The target was an antibiotic biosynthesis monooxygenase from Gammaproteobacteria. Its binding site combined a charged helical face with hydrophobic residues on neighbouring strands and loops, and the binder was a nanobody of 115 residues.

Target sequence: MLGIVAVLQAQAGKGDALAAEMNKIAAEVRKEEGNHAYNVHQSLDDKDVVMIYEQYTDQAALEAHRENMKGLGGGLKDLLAGRPDVKLFQLAQ

Starting nanobody: EVQLVESGGGLVQTGDSLRLSCAASGSLDGILGMAWFRQAPGKQRELVARVFFSGSTKYADFAKVRFTISRDTAKQTVYLQMSSLRPEDTAVYYCAVDTEFDDYWGQGTQVTVSS

Modelled complex:
């Protein structure tokens, strides 16, 4: 089980729009066979900071997600202030 | 920030082999794999091959038989071994890294195949 934490910086004043767009994306991502979580969070300290928590069965599921994301992410360029900060984790057992 | 340095391009003749290299430096955090793309004059950039850090690979149909992508994990380097080169393989070859959200591209290396 792989975990992902992605932190996204919205352009100034666009945090609510970014969160809404990520929730639309989340609905499509949850249809992926290997996705187990895609949860959109907005920072309590800065509403222009959005965090996504994600879970995938394995690396093959994550690769499939990346291919699916190519069709979903087209509207994010105008909402983001920079590159998302993405960290990958292995479920510790 | 990741930086990509391609090398190994040049002028070769039909039937020759050529090996391209791409060294990545900086943080590979959030990067799922590395890839080679190419762009011939007047055409769109197209995937040649991709290797995920899991070890799985993906090839374009034109590359499946003649090209091999490989990775040296110790050096953070990806290679493209090209065999039986043809004039239609003439293009700028770009190294790329693949993230969840986008691809980042190197400057490219020119490959020219003469008859």

The structures and every change in binding described here were computed, and none was checked by experiment. Numbering runs sequentially along each chain, without an antibody scheme.

At the start, the nanobody's CDR1 lay against target Leu62, Arg66, Val86 and Lys87, and CDR2 faced target Gln59, Glu63 and Glu67. From CDR3, Phe101 nestled among hydrophobic target residues, while Asp98 and Asp103 paired with target Arg66. Each variant was compared with the baseline, the best design up to that point.

The first variant changed glycine 33 to tyrosine in CDR1 and phenylalanine 52 to tyrosine in CDR2, and was predicted to bind far better. Phe52 had only packed against target Glu63, whereas Tyr52 also hydrogen-bonded to it and reached target Gln59. Nanobody Arg50 and Phe53 gained contacts too, while Tyr33 made no lasting one. The added hydroxyl plausibly helped, but neither mutation was tested alone. This became the baseline.

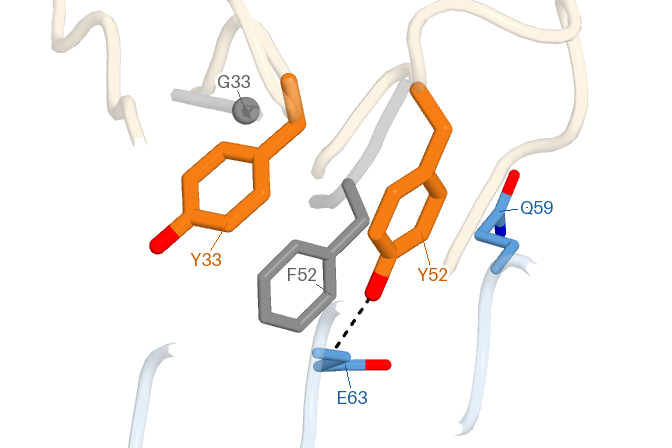
Phenylalanine 52 to tyrosine and glycine 33 to tyrosine, with old side chains gray, new ones orange and target Gln59 and Glu63 blue. In every panel, a dashed line is a polar contact in that particular model; the discussion ignores those that don't recur across predictions.

Changing aspartate 29 to serine, leucine 32 to isoleucine and aspartate 102 to glutamate left predicted binding about the same. Ser29 traded a salt bridge with target Lys87 for hydrogen bonds to the target backbone, and Ile32 kept leucine's packing on target Leu62 and Arg66. In CDR3, Glu102 lost the salt bridge to target Arg83. The baseline stayed.

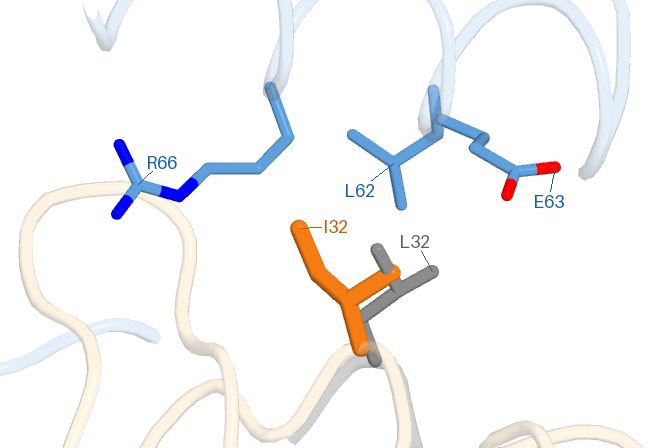
Leucine 32 to isoleucine beside target Leu62, Glu63 and Arg66.

A CDR2 variant with tyrosine 52 to leucine, phenylalanine 53 to leucine and serine 54 to threonine came out far behind in the prediction. Leu52 no longer reached target Glu63, Leu53 gave up the ring's packing on target Leu2, Gln59 and Leu88, and Thr54 lost the hydrogen bond to Gln59. The leucines probably could not cover the same surface as the rings.

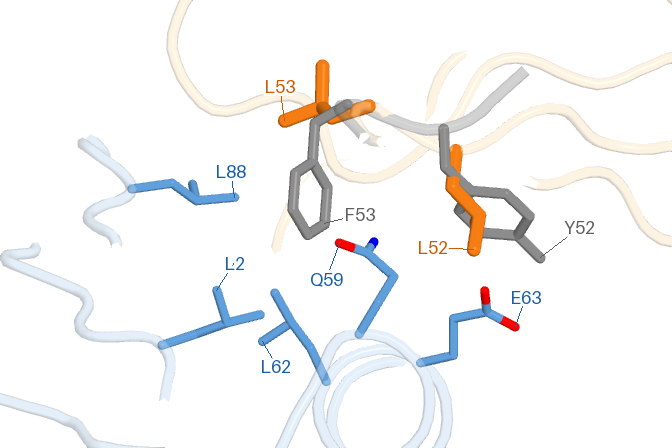
Tyrosine 52 and phenylalanine 53 to leucine, with target Leu2, Gln59, Leu62, Glu63 and Leu88.

Aspartate 29 to threonine alone came out level in the prediction and was not kept. Hydrogen bonds to target Asp85 and the Val86 backbone replaced the salt bridge to Lys87, apparently an even exchange.

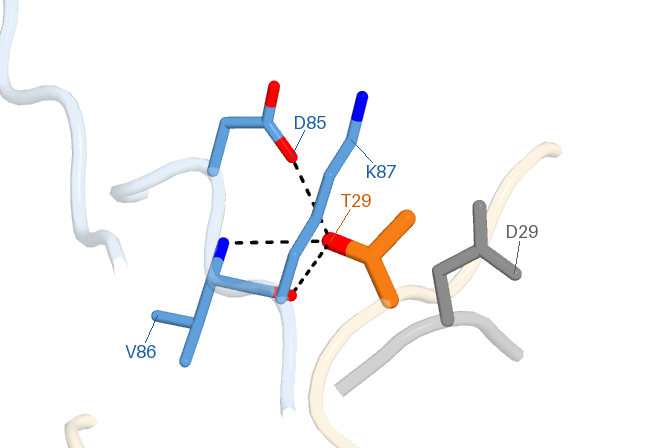
Aspartate 29 to threonine near target Asp85, Val86 and Lys87.

With phenylalanine 53 to tyrosine, predicted binding hardly moved, and the baseline stood. Either ring packed on target Leu2, Gln59 and Leu88, so the hydroxyl seemed to add little.

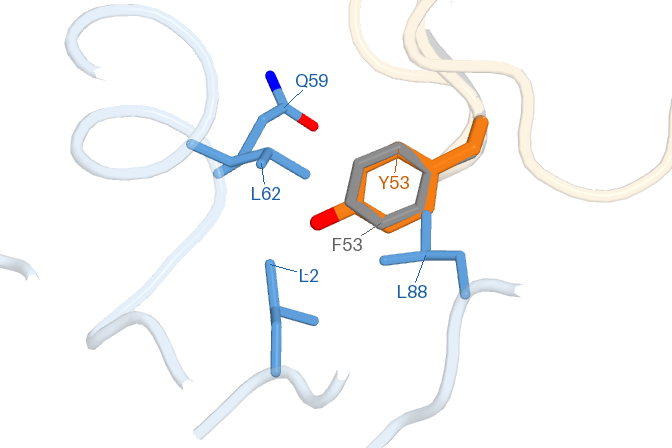
Phenylalanine 53 to tyrosine among target Leu2, Gln59, Leu62 and Leu88.

Isoleucine 31 to phenylalanine, in CDR1, was predicted to bind about as well as the baseline and was set aside. Both side chains only grazed target Leu88, so the extra bulk found no new surface.

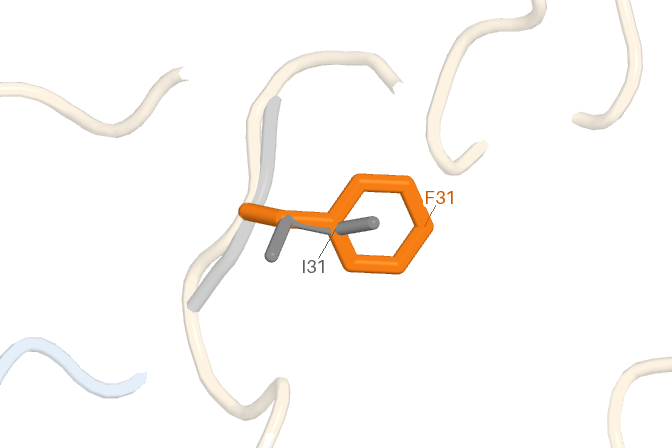
Isoleucine 31 to phenylalanine, with no target residue close enough to draw.

The variant with serine 56 to proline was predicted to bind worse. The serine had hydrogen-bonded to target Gln59, while proline made no stable contact. Losing the hydroxyl, or constraining the CDR2 backbone, could account for the result.

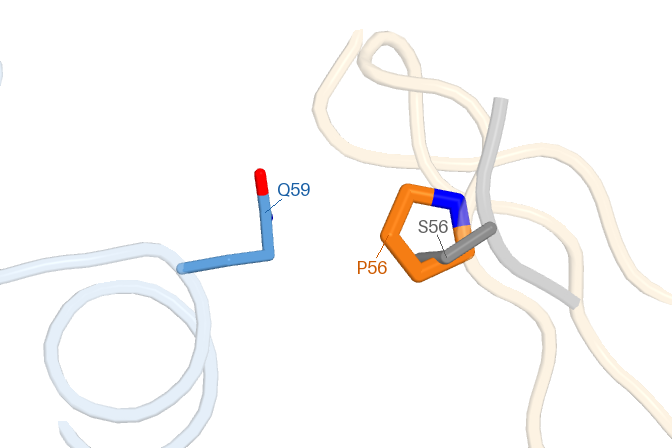
Serine 56 to proline beside target Gln59.

Leucine 32 to glutamate fell far behind in the prediction. Glu32 still packed on target Leu62 and Arg66 and even formed a salt bridge with the arginine, but CDR3 lost contacts with target Arg83. Stripping water from a carboxylate next to a leucine probably cost more than the ion pair returned.

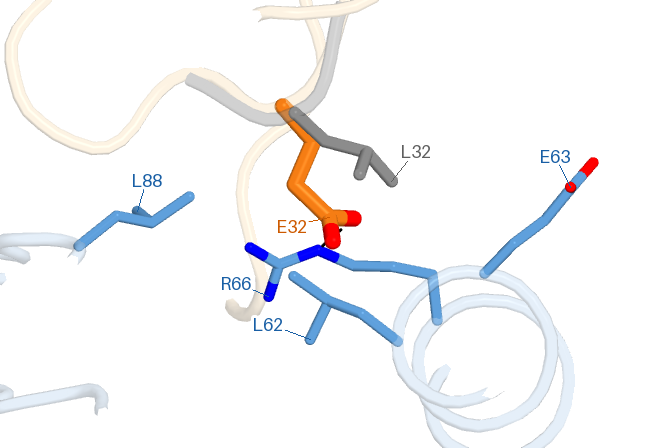
Leucine 32 to glutamate, with target Leu62, Glu63, Arg66 and Leu88.

Isoleucine 31 to proline together with leucine 32 to phenylalanine was predicted to bind far worse. The complex could not be modelled reliably, so there were no new contacts to read. A ring may have been too large for leucine's place against target Leu62 and Arg66, though the proline could also have contributed.

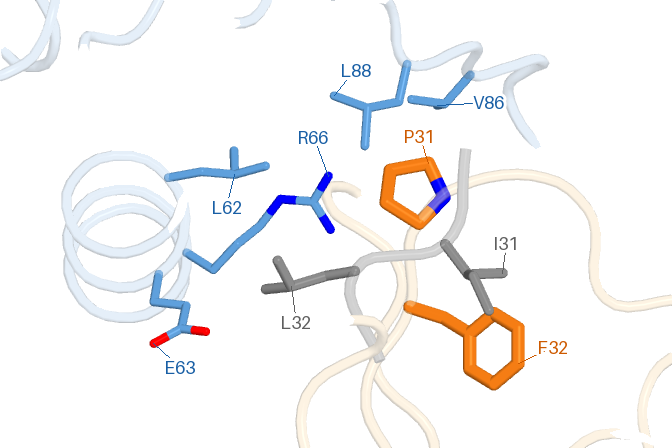
Isoleucine 31 to proline and leucine 32 to phenylalanine, with target Leu62, Glu63, Arg66, Val86 and Leu88.

Combining aspartate 29 to threonine, isoleucine 31 to proline and leucine 32 to isoleucine gave a variant that came out ahead in the prediction. Thr29 again bonded to target Asp85 and Val86, Pro31 only brushed target Leu88, and Ile32 preserved leucine's packing. Nanobody Gly30 regained a backbone hydrogen bond to Val86, but it had also done so with Thr29 alone, to no benefit. The trio may have settled CDR1 into a better shape, and its tolerance of proline cast suspicion on the earlier Phe32. All three mutations entered the baseline.

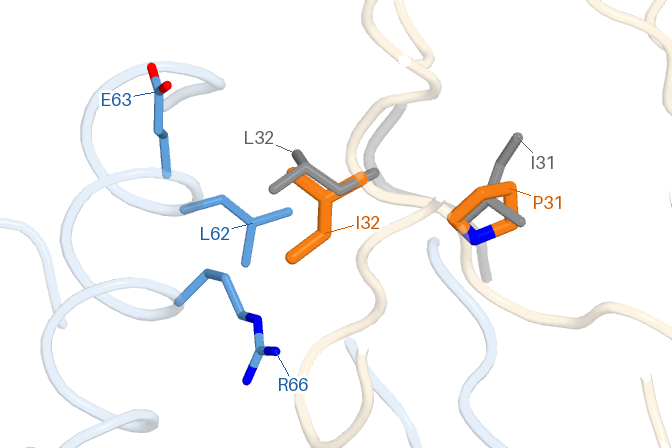
Leucine 32 to isoleucine and isoleucine 31 to proline near target Leu62, Glu63 and Arg66.

Leucine 28 to isoleucine, tyrosine 33 to arginine and aspartate 103 to glutamate were together predicted to bind far worse. Tyr33 had sat lightly on the helix, whereas Arg33 paired with target Glu63 and brought positive charge close to target Arg66 and Lys70. Nanobody Arg50 and Tyr52 lost their bonds to Glu63, suggesting that the newcomer competed with them. Positions 28 and 103 made little contact before or after.

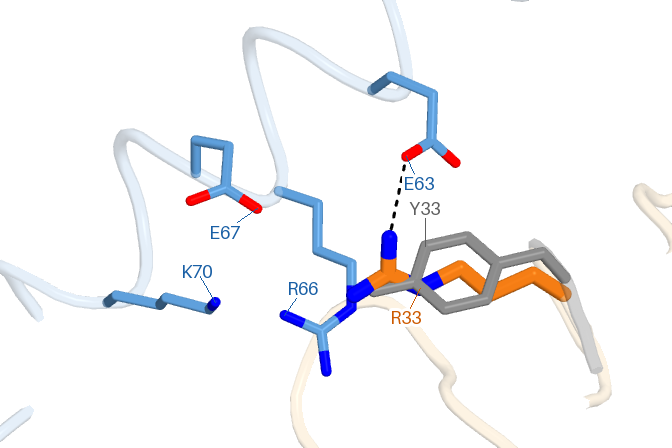
Tyrosine 33 to arginine among target Glu63, Arg66, Glu67 and Lys70.

Serine 54 to aspartate came out behind in the prediction. The serine's hydrogen bond to target Gln59 dwindled to a faint contact, suggesting that a small neutral hydroxyl suited this spot better than a carboxylate.

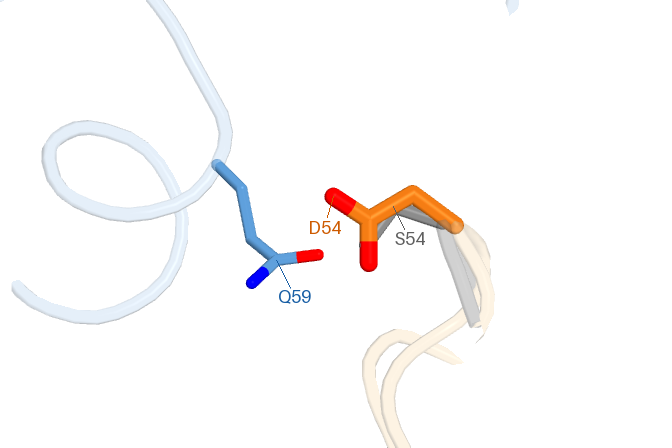
Serine 54 to aspartate beside target Gln59.

For tyrosine 52 to methionine, the prediction was worse binding. Methionine still packed on target Gln59 and Glu63 but lost the hydrogen bond to Glu63, so packing alone seemed insufficient here.

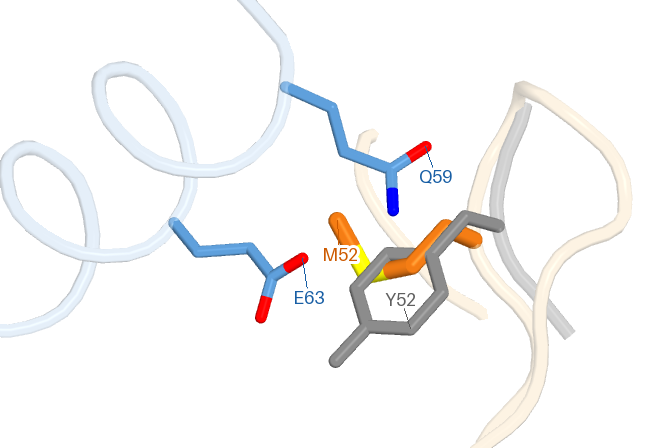
Tyrosine 52 to methionine against target Gln59 and Glu63.

Leucine 28 to isoleucine by itself was predicted to bind better and joined the baseline. Neither CDR1 side chain held a contact with the target. Nanobody Phe101 regained packing on target Leu8, but that had happened in losing variants too, so the contacts did not explain the gain. The result did suggest that Ile28 had not caused the loss in the Arg33 variant.

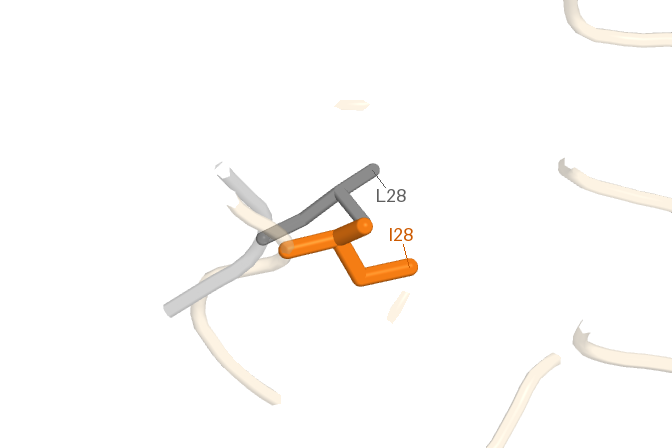
Leucine 28 to isoleucine, with no target residue near enough to show.

A variant carrying threonine 29 to isoleucine, tyrosine 52 to alanine and phenylalanine 53 to threonine came out behind in the prediction. Ile29 packed on target Arg83, Asp85 and Val86, but both CDR1 hydrogen bonds to the Val86 backbone disappeared. Ala52 retained only target Gln59, and Thr53 lost all of the ring's packing. The new contacts apparently could not cover these losses.

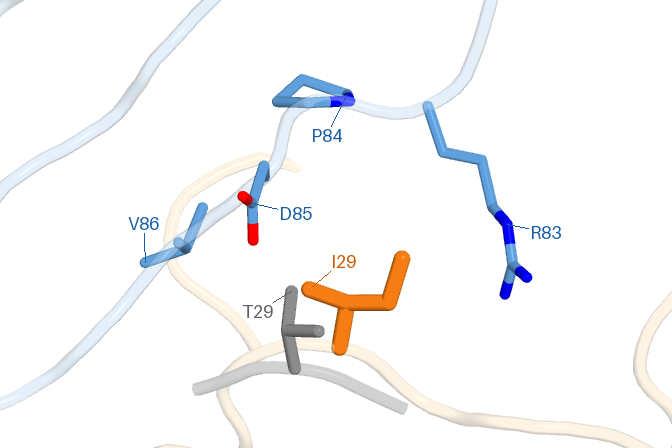
Threonine 29 to isoleucine beside target Arg83, Pro84, Asp85 and Val86.

Changing arginine 50 to lysine, glutamate 100 to tryptophan and tyrosine 104 to glutamine was predicted to make binding far worse. No trustworthy arrangement of the complex emerged. In the baseline, Arg50 had paired with target Glu63, Tyr104 had packed on target Arg83, and Glu100 had hydrogen-bonded to target His65 despite lying near the like charge of target Glu54. Tryptophan may have overfilled that space, but the three effects could not be separated.

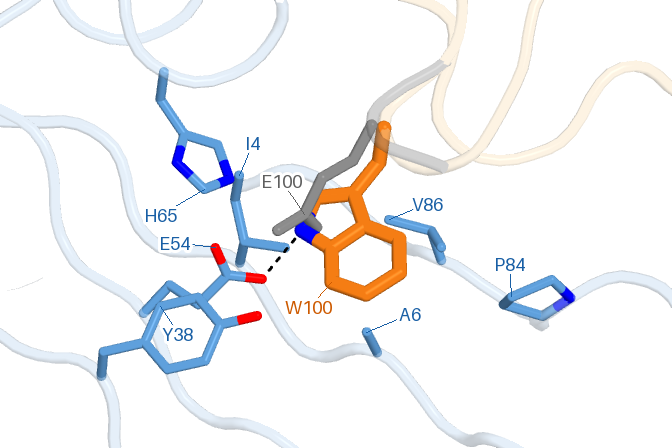
Glutamate 100 to tryptophan, with target residues including Tyr38, Glu54 and His65.

Tyrosine 104 to arginine, in CDR3, trailed the baseline in the prediction. It still packed on target Arg83 but set two positive charges together, and nanobody Glu1 lost its salt bridge to that residue. Repulsion was the likely cause.

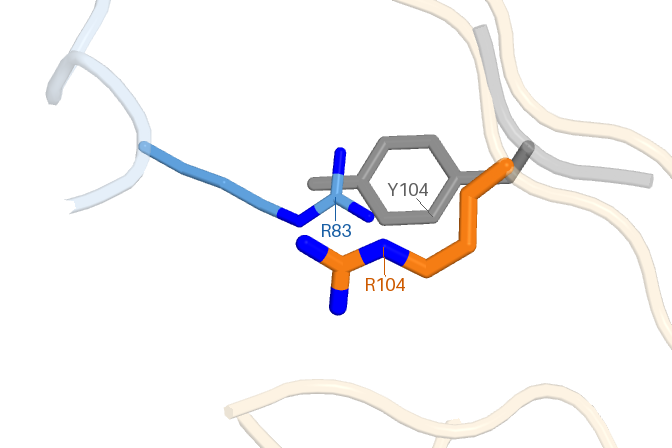
Tyrosine 104 to arginine against target Arg83.

Phenylalanine 53 to tyrosine paired with serine 54 to aspartate was predicted to bind worse. Tyr53 kept the ring's packing and added a hydrogen bond to the backbone of target Gln59, while Asp54 again lost serine's bond to that residue. Given the earlier single mutations, the aspartate was probably responsible.

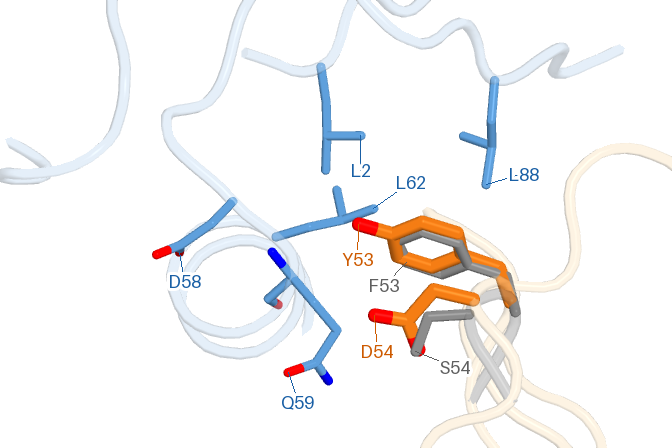
Phenylalanine 53 to tyrosine and serine 54 to aspartate, with target Leu2, Asp58, Gln59, Leu62 and Leu88.

Tyrosine 52 to phenylalanine, phenylalanine 53 to methionine and phenylalanine 101 to leucine together came out far behind in the prediction. Phe52 lacked the hydrogen bond to target Glu63, and Met53 lost the ring's contacts. Phe101 had filled a pocket of target Ala6, Leu8, Met22, Met69, Leu76, Pro84 and Val86, of which leucine reached only Leu8 and Met22. Each loss could have contributed.

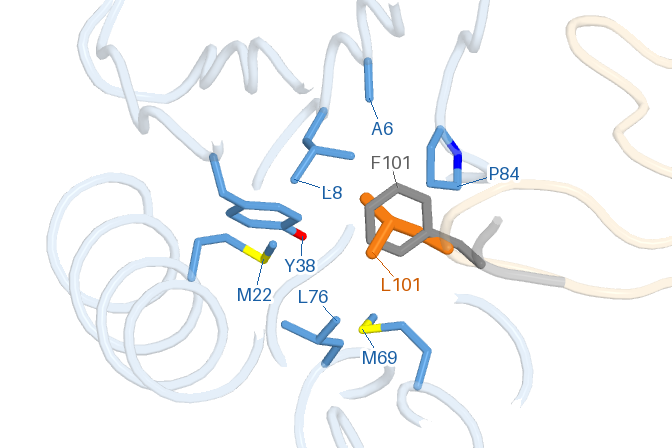
Phenylalanine 101 to leucine amid target Ala6, Leu8, Met22, Tyr38, Met69, Leu76 and Pro84.

The best design overall carried Ile28, Thr29, Pro31, Ile32, Tyr33 and Tyr52. It was predicted to bind far better than the starting nanobody, with a confidently modelled interface.

Final nanobody: EVQLVESGGGLVQTGDSLRLSCAASGSITGPIYMAWFRQAPGKQRELVARVYFSGSTKYADFAKVRFTISRDTAKQTVYLQMSSLRPEDTAVYYCAVDTEFDDYWGQGTQVTVSS

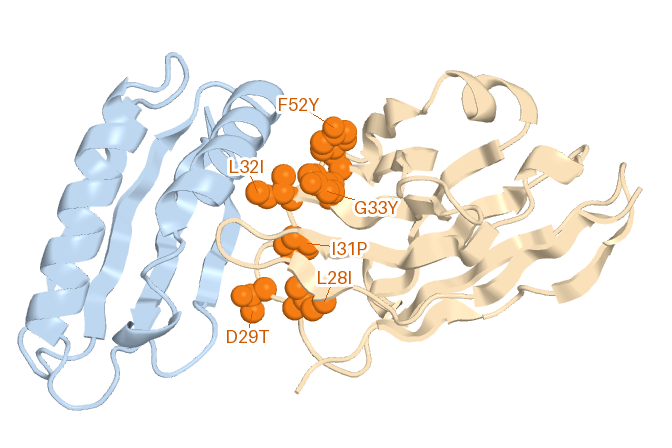
The final complex, with the target pale blue, the nanobody pale orange and side chains that differ from the start as orange spheres.

For this target, the predictions favored a binder with aromatic rings at the main packing sites: Phe101 in the hydrophobic pocket, phenylalanine or tyrosine at 53 over target Leu2, Leu62 and Leu88, and Tyr52, whose hydroxyl reached target Glu63. The case for the rings at 53 and 101 rested on contacts and combined mutations. Binder position 32 suited leucine or isoleucine, and serines at 54 and 56 suited target Gln59. The best CDR1 combined Ile28 and Pro31, which hardly met the target, with Thr29 and Gly30 bonded to the backbone of target Val86. Acidic CDR3 residues complemented target Arg66, Lys70 and Arg83, while binder Arg50 paired with target Glu63.

The predictions argued against glutamate at binder position 32, aspartate at 54, proline at 56 and arginine at 104, and, less directly, against phenylalanine at 32, arginine at 33 and shrinking the rings. A new salt bridge was no assurance of better predicted binding when it put charge against a hydrophobic surface or displaced existing bonds.